# Designing a minibinder for a Puniceicoccales cupin

The target is a cupin domain-containing protein from Puniceicoccales.

Target sequence: MDAPSLIHLLKLESLPDEGGFFRRVHTHPQTVPGTDRPLSTCIYYLVTGDGFSAMHRVDAEETFHFHAGDPVEMLQLHPTGLGEKIRLGSDPTAGELPFAAVTAGTWQGCRLAPGGSAGYALFTTTVSPGFVWKGFELGSRAVLASEWPEWTEDITALTRH

Starting binder sequence: NIEEKKEEAERLMEELGGEEGEQHKTKLNMVMKYSGVEESEQDAKDFEEFLDENIAELKELLQ

Here is the predicted structure of the unmutated complex.
């Protein structure tokens, strides 16, 4: 199975200029009481070698579920001032985890780890409560590096500006 | 209508250029990644509101 086949079979749409592919696949039919916000939303997300998921935060928890392909390195920068890297993948003996949770307000971005042979990684990600654009914020390289200076090289690799 | 607004936003980003134009392009792609335009009318409305506000911001920056 290769990336073009997955894109076709899963009906994934491209992310112009960013690389990678996606599709919303589920919107929970119930809403958060008192709002129009779904209890959760879920996407397919395909990371490819030419791109990365830029550092961003949302006002909700996002869970990542690894399904296939090469391992991915995810950076999380927490409001506490701490940061961590998580390797997502299928091989726990190599330190790869199939699951990661990103708490609301935590900055995160990811890219394929080097040295893989597949050239892609397939995820589902769930946002709870469901994604709304007003809860989204793109990370600034300068601001993030200022607040998490220890992580400057990783931040630079996961920001476009 | 959404496609027309996306095309307008992209044109304004190109006209603005530089780091600001590129930041808006990245933001558009990231919001699009999570949006469910074809899943429901509410999700399409949410994304359309994003485009309207983005276009307004871009026009302000180009003044």
């Amino acid at each position: 199975m290769d990336a073009p086949s997955l894109i076709h079979l899963l009906k994934l749409e491209s992310l112009p200029d960013e690389g990678g592919f996606f599709r919303r696949v589920h919107t929970h039919p119930q809403t958060v009481p008192g709002t129009d916000r779904p209890l959760s939303t879920c996407i397919y997300y395909l990371v490819t070698g030419d791109g990365f998921s830029a550092m961003h935060r949302v006002d909700a928890e996002e869970t990542f579920h690894f399904h296939a392909g090469d391992p991915v390195e995810m950076l999380q920068l927490h409001p506490t001032g701490l940061g961590e890297k998580i390797r997502l993948g299928s091989d726990p003996t190599a330190g790869e985890l199939p699951f990661a949770a990103v708490t609301a307000g935590t900055w995160q971005g990811c890219r394929l780890a080097p040295g893989g042979s597949a050239g892609y990684a397939l995820f589902t990600t769930t946002v709870s409560p469901g994604f709304v654009w007003k809860g989204f914020e793109l990370g600034s390289r300068a601001v993030l590096a200022s607040e998490w200076p220890e992580w400057t090289e990783d931040i630079t690799a996961l920001t476009r500006h | 209508n959404i496609e027309e607004k996306k095309e307008e936003a992209e044109r304004l980003m190109e006209e603005l250029g530089g780091e600001e134009g590129e930041q808006h392009k990245t933001k558009l792609n990231m919001v699009m990644k999570y949006s469910g335009v074809e899943e429901s009318e509410q999700d399409a409305k949410d994304f359309e509101e994003f485009l309207d506000e983005n276009i307004a911001e871009l026009k302000e920056l180009l003044q």

Every structure here is predicted, and every change in binding is a computational model's assessment of that structure rather than a measurement.

## The second helix and its flanks

The first design makes two substitutions in the binder, V31W and E39W. V31, in the second helix, rests against target F131 and F136, while E39, in the following loop, touches target R24. The predicted call is far worse. The binder adopts a different pose, with W31 against target K134 and W39 against target W133, suggesting that the original arrangement cannot house one or both bulky rings. The starting design remains the running best.

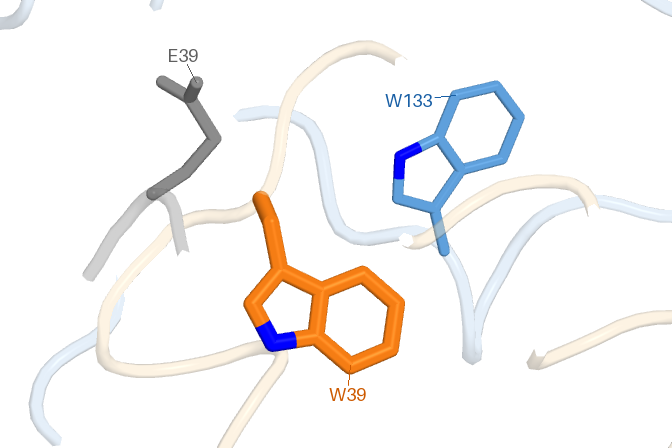
E39W beside target W133, with the old binder laid onto the new pose; in the close-ups, old side chains are gray, new ones orange and target residues blue. Here and below, any dashes link polar atoms that lie close in one sampled model; a bond that most other predictions lack is treated as absent in the text.

Next come N29F and Y34F. Binder N29 touches target E18 and hydrogen-bonds to the P16 backbone. Binder Y34 lies among target I43, V127 and F131 and hydrogen-bonds to H56 and E62. The pair is flagged for a predicted affinity gain and joins the running best. F29 spreads over target L15, E18 and F22, while F34 gives up the side-chain hydrogen bonds but keeps a backbone bond to target R24. Added nonpolar packing plausibly explains the gain, though neither substitution can claim it alone.

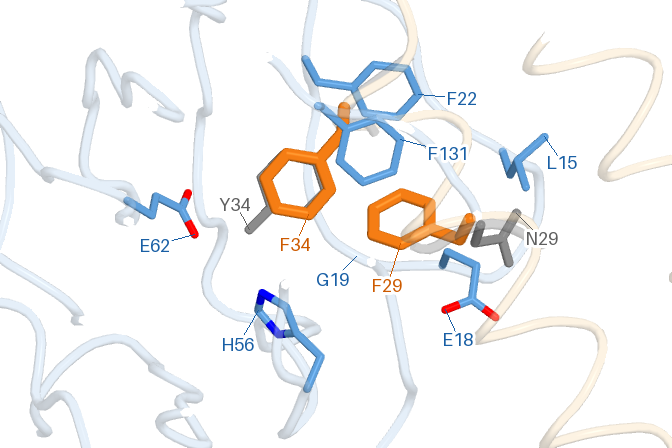
N29F and Y34F with target L15, E18, G19, F22, H56, E62 and F131.

E19D shortens a binder residue that touches target H161, and F50Y adds a hydroxyl to the third-helix ring lying against target W133. When both enter the running best, predicted binding weakens. D19 hydrogen-bonds to target H161 and Y50 keeps its partner, but binder D46 loses target V132 and binder F34 loses target F136. These indirect losses may outweigh an exposed hydrogen bond.

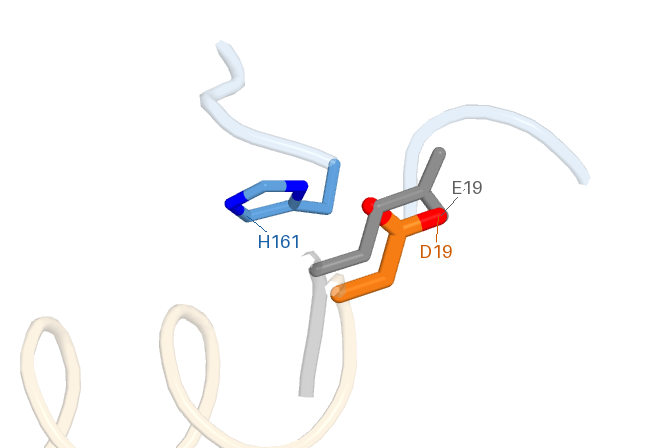
E19D beside target H161.

M30N and F34Y alter neighboring turns of the second helix. M30 contacts target H56 and F136, which F34 also touches, along with target E62, V127 and F131. The pair deserves a look because it severely impairs predicted binding. No reliable pose emerges. Since the starting design accommodates Y34, suspicion falls on placing a short, polar asparagine against the target's rings.

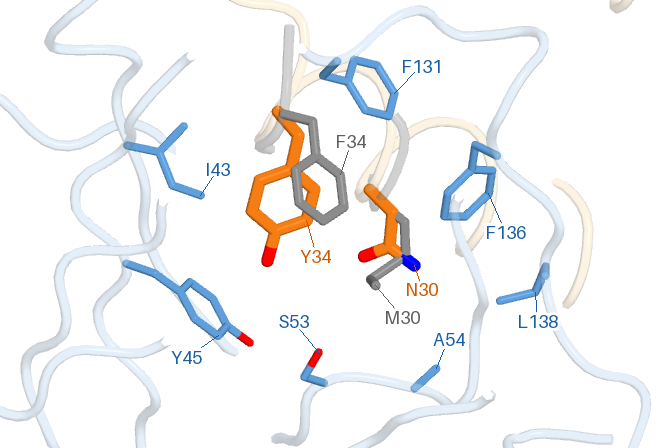
M30N and F34Y, laid onto the earlier design's pose, with target I43, Y45, S53, A54, F131, F136 and L138.

## The aromatic contacts and the edges around them

F29L and F50L replace two binder rings, the first lying on target L15, E18 and F22, the second on target W133. Should the binder carry both, its affinity is expected to fall steeply. It can no longer be placed on the target with confidence. Leucine is hydrophobic but lacks a broad, flat face, which at least one of these sites may need.

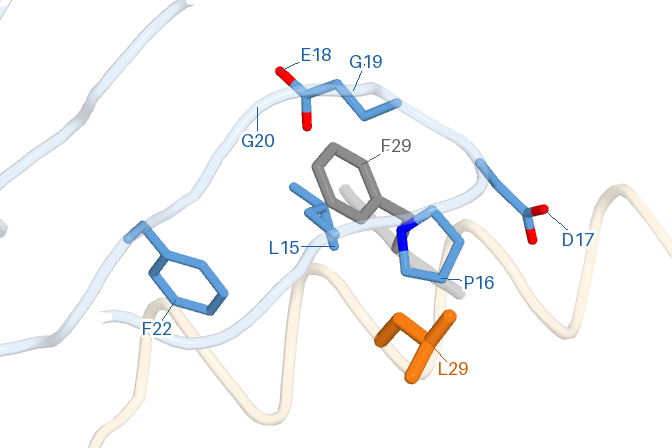
F29L with target L15 through G20 and F22.

Another design combines Q23M with F50Y. Binder Q23 touches target H161 and hydrogen-bonds to its backbone, while F50 rests on target W133. The computed verdict is worse. Both replacements keep their partners, but methionine cannot supply the hydrogen bond. The contacts of binder F34 with target F136 and binder D46 with target V132 disappear again, which hints that the shared F50Y is responsible for those shifts.

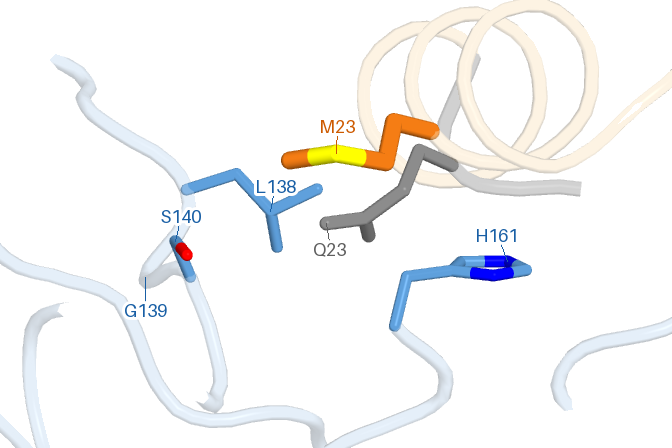
Q23M with target L138, G139, S140 and H161.

F29L returns alongside F34Y. F29 covers target L15, E18 and F22, and F34 occupies the pocket lined by target H56, E62, V127 and F131. The prediction flags a loss of affinity. L29 touches only target P16, while Y34 recovers the hydrogen bonds to target H56 and E62. Those bonds do not carry the pair, perhaps because polar groups must shed water to form them.

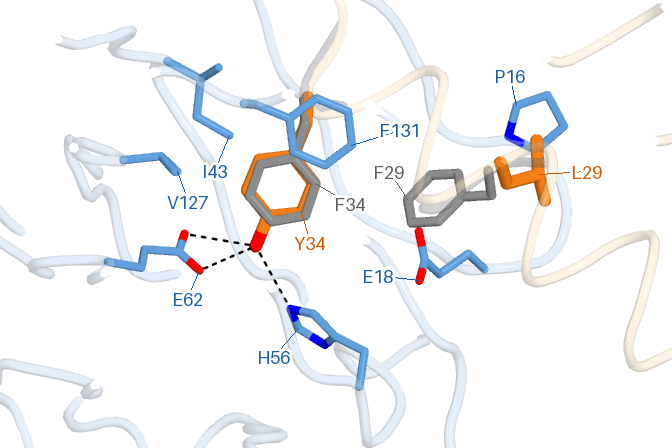
F29L and F34Y with target P16, E18, I43, H56, E62, V127 and F131.

F29Y adds a hydroxyl to the ring on target L15, E18 and F22, and V31I enlarges the residue against target F131 and F136. When these are introduced, modelled binding is essentially unchanged, and the running best stands. Y29 touches only target P16, as leucine did, while I31 adds target W133. Either an aromatic residue suffices at binder position 29, or the isoleucine offsets a loss there.

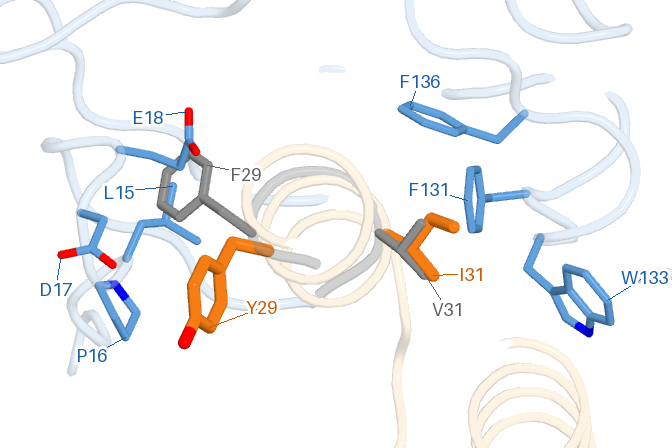
F29Y and V31I with target L15 through E18, F131, W133 and F136.

## The binder's connecting loop

Q23Y replaces the glutamine bonded to target H161, and G36E gives a side chain to a loop glycine that only grazes target R24. The design is instructive because predicted binding drops sharply. Y23 lies against target L138 and H161, and E36 hydrogen-bonds to target H26 and T27. However, binder F34 loses its backbone bond to target R24, and binder M32 leaves target F22. New peripheral contacts seem to come at the expense of central ones, possibly because the loop needs glycine's flexibility.

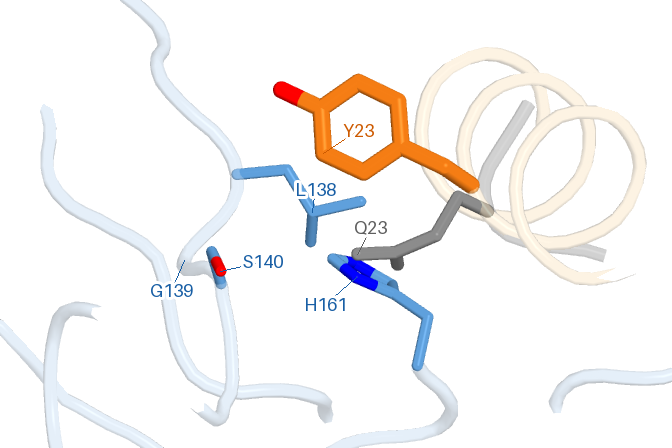
Q23Y with target L138, G139, S140 and H161.

V37T changes a binder loop residue that has no lasting contact with the target. Should the binder carry it, affinity is predicted to hold steady. Threonine, similar in size and branching, also finds no regular partner, which probably explains the indifference. The running best keeps valine.

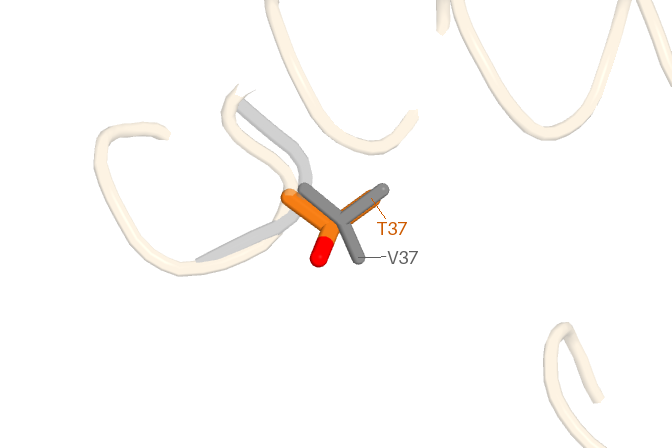
V37T, with no target residue near enough to be drawn.

## The central pocket and its rim

M30F changes only the binder methionine lying against target H56 and F136. The predicted call is better, and F30 is carried forward. The ring keeps both partners and reaches target A54 and L138, so it probably fills this largely nonpolar site more completely. Nearby, binder K25 gains target L15 and E18, although binder V31 loses target F131 and F136, and binder F34 loses target H56. Here the net gain belongs to a single substitution.

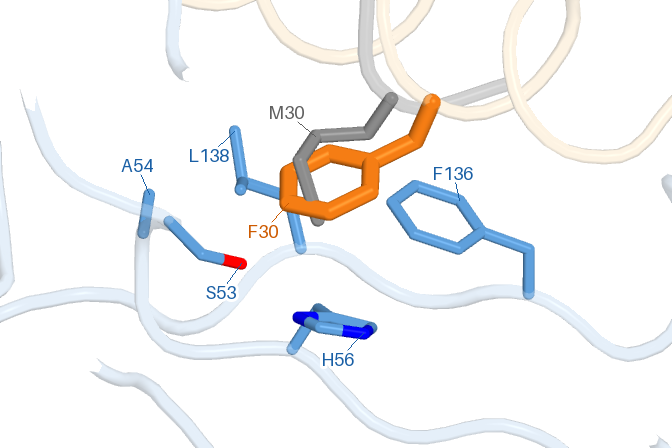
M30F with target S53, A54, H56, F136 and L138.

M32F makes the same exchange at a residue touching target L15 and F22, and Q42I replaces one that brushes target D36. This pair is flagged for a predicted affinity loss. F32 adds target E13 and I42 meets target P38, but binder K25 loses target L15 and E18, and binder E38 approaches the similarly charged target E13. Displaced packing and repulsion may cost more than the new contacts return.

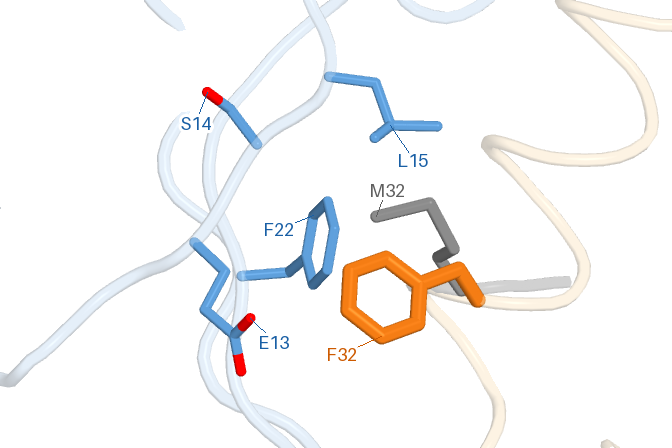
M32F with target E13, S14, L15 and F22.

K27L and Q42N follow, at the binder lysine lying on target F136 and the glutamine skimming target D36. With both in the running best, computed binding is weakened. L27 still touches target F136 and N42 settles against target D36, while binder Q23 loses target L138. These modest contact changes do not clearly explain the result.

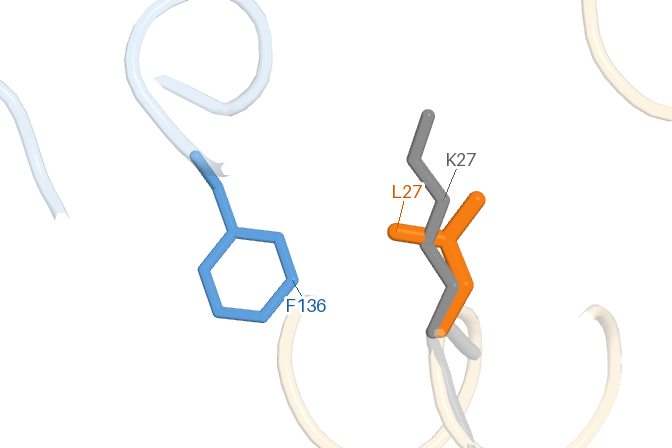
K27L beside target F136.

S35N alters a loop residue in marginal contact with target R24 and F131, and E53Y alters a third-helix residue on target W133. The pair is worth noting because it hardly moves predicted binding. N35 rests on target F131, Y53 stays on target W133, and binder E49 gains a hydrogen bond to that tryptophan. Extra contact at these edges appears to count for little, and neither substitution is kept.

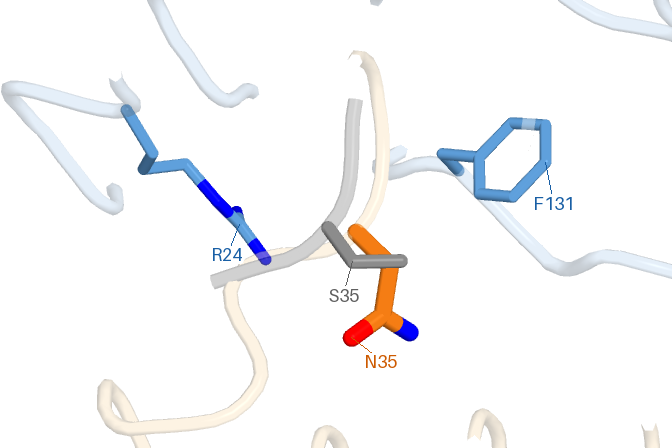
S35N with target R24 and F131.

E19F is paired with F34N. Binder E19 touches target H161, and F34 now sits among target I43, E62, V127 and F131. Should the binder take both, its affinity is expected to fall. F19 remains on target H161. N34 preserves the backbone bond to target R24 but touches only F131 in the target pocket, so the likely cost is space left unfilled.

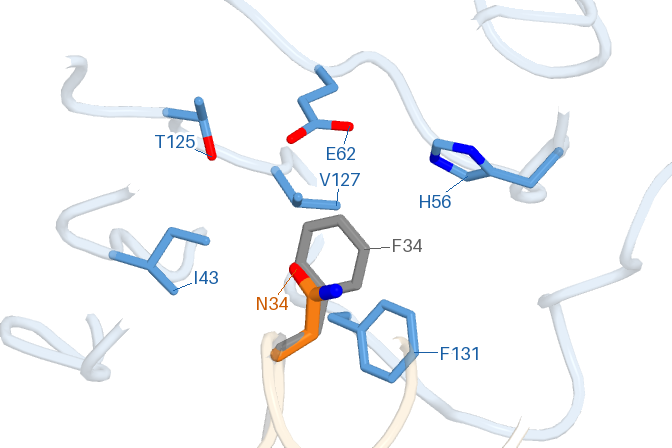
F34N with target I43, H56, E62, T125, V127 and F131.

## The nonpolar faces of the helices

F29V and F50V replace the ring spanning target L15, E18, G19, G20 and F22 and the ring on target W133. The modelled verdict is far worse. As with leucines at these positions, no dependable pose is found. Valine covers less surface and suits helices poorly, so both packing and helix stability may suffer, though the two sites cannot be judged separately.

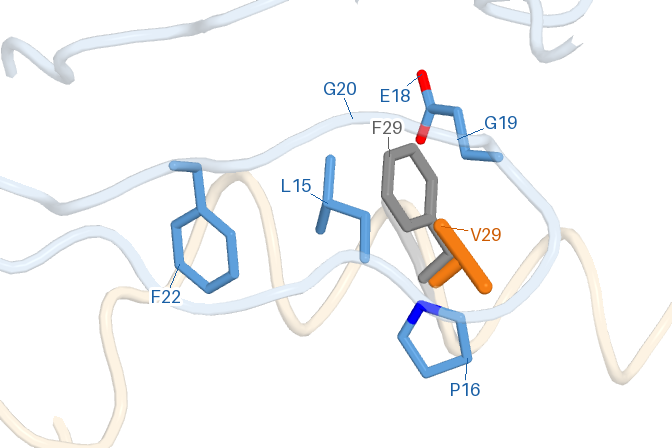
F29V with target L15, P16, E18, G19, G20 and F22.

L28I and F30Q change the leucine touching target L15 and the ring among target A54, H56, F136 and L138. The prediction flags a large affinity loss. I28 has no persistent contact, and binder K25 loses its hold on target L15, P16 and E18. Q30 still touches target F136 and hydrogen-bonds to target E18, S53 and the A54 backbone. Taken with the M30N design, this suggests that polar bonds are a poor replacement for nonpolar bulk here, although neither amide is tested alone.

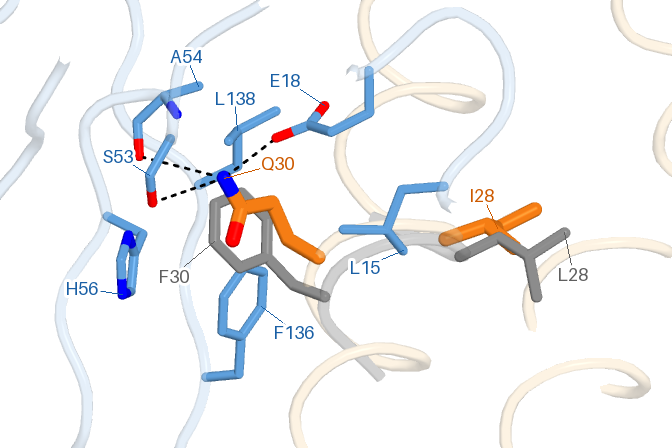
L28I and F30Q with target L15, E18, S53, A54, H56, F136 and L138.

## The charged side chains

K33V and E49F remove two binder charges. K33 extends along target F22, I43 and Y45, while E49 touches target W133 and forms a salt bridge with target K134. When both are introduced, predicted binding is greatly weakened. The pose becomes too uncertain to interpret. Valine lacks the reach of lysine's long hydrocarbon stem, and phenylalanine cannot form a salt bridge, so either could be responsible.

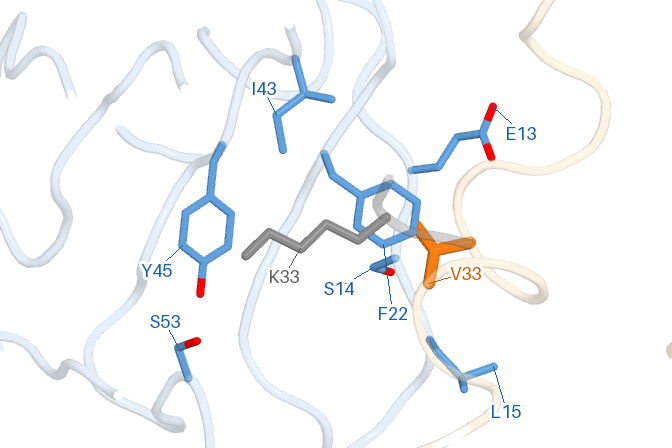
K33V, laid onto the earlier design's pose, with target E13, S14, L15, F22, I43, Y45 and S53.

E38D shortens a loop acid with no steady partner, and D43E lengthens the third-helix acid that forms a salt bridge with target R24. The pair merits attention because it improves predicted binding, and both are kept. D38 stays free of regular contact and E43 retains the bridge, while binder V31 regains target F131 and binder E39 meets target T27. The altered lengths may let the loop settle more comfortably, but the contacts do not show which substitution matters.

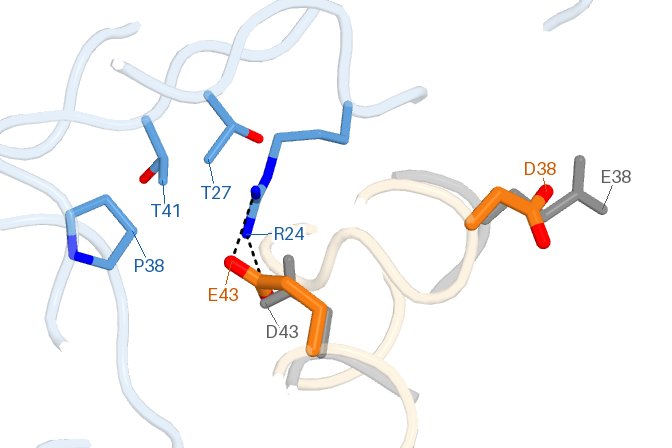
E38D and D43E with target R24, T27, P38 and T41.

## What the target wants from a binder

The best design overall carries N29F, M30F, Y34F, E38D and D43E. It is predicted to bind far better than the starting design, through a confidently modelled interface.

Final binder sequence: NIEEKKEEAERLMEELGGEEGEQHKTKLFFVMKFSGVDESEQEAKDFEEFLDENIAELKELLQ

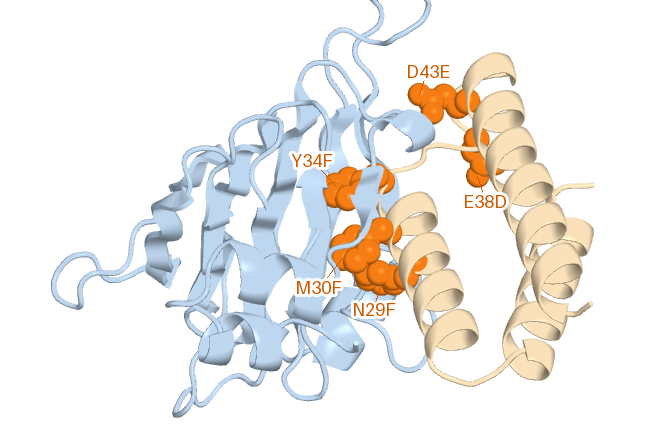
The whole final complex, with the target pale blue, the binder pale orange and the side chains that differ from the start as orange spheres.

The predictions favor a second helix that presents a cluster of aromatic rings. Binder F29 covers the target's L15 to F22 stretch, F30 fills the site formed by target A54, H56, F136 and L138, and F34 sits among target I43, E62, V127 and F131 while its backbone bonds to target R24. The evidence is firmest for F30, the only one of these introduced alone. Beside them, the favored design retains the long side chain of binder K33 against target F22, I43 and Y45.

On the third helix, the predictions favor phenylalanine at binder position 50 against target W133, with acids at positions 43 and 49 facing target R24 and K134. Binder positions 35, 37 and 53 appear tolerant of the replacements tried.

Designs are predicted to fare worse when they carry polar amides at binder position 30 or 34, aliphatic residues in place of the rings at 29 and 50, or tyrosine at 50. The same holds for tryptophans at 31 and 39, phenylalanine at 32, valine at 33 and glutamate at 36, although all these warnings come from paired substitutions. Across the series, the predictions favor preserving central nonpolar packing over adding hydrogen bonds or edge contacts that disturb it.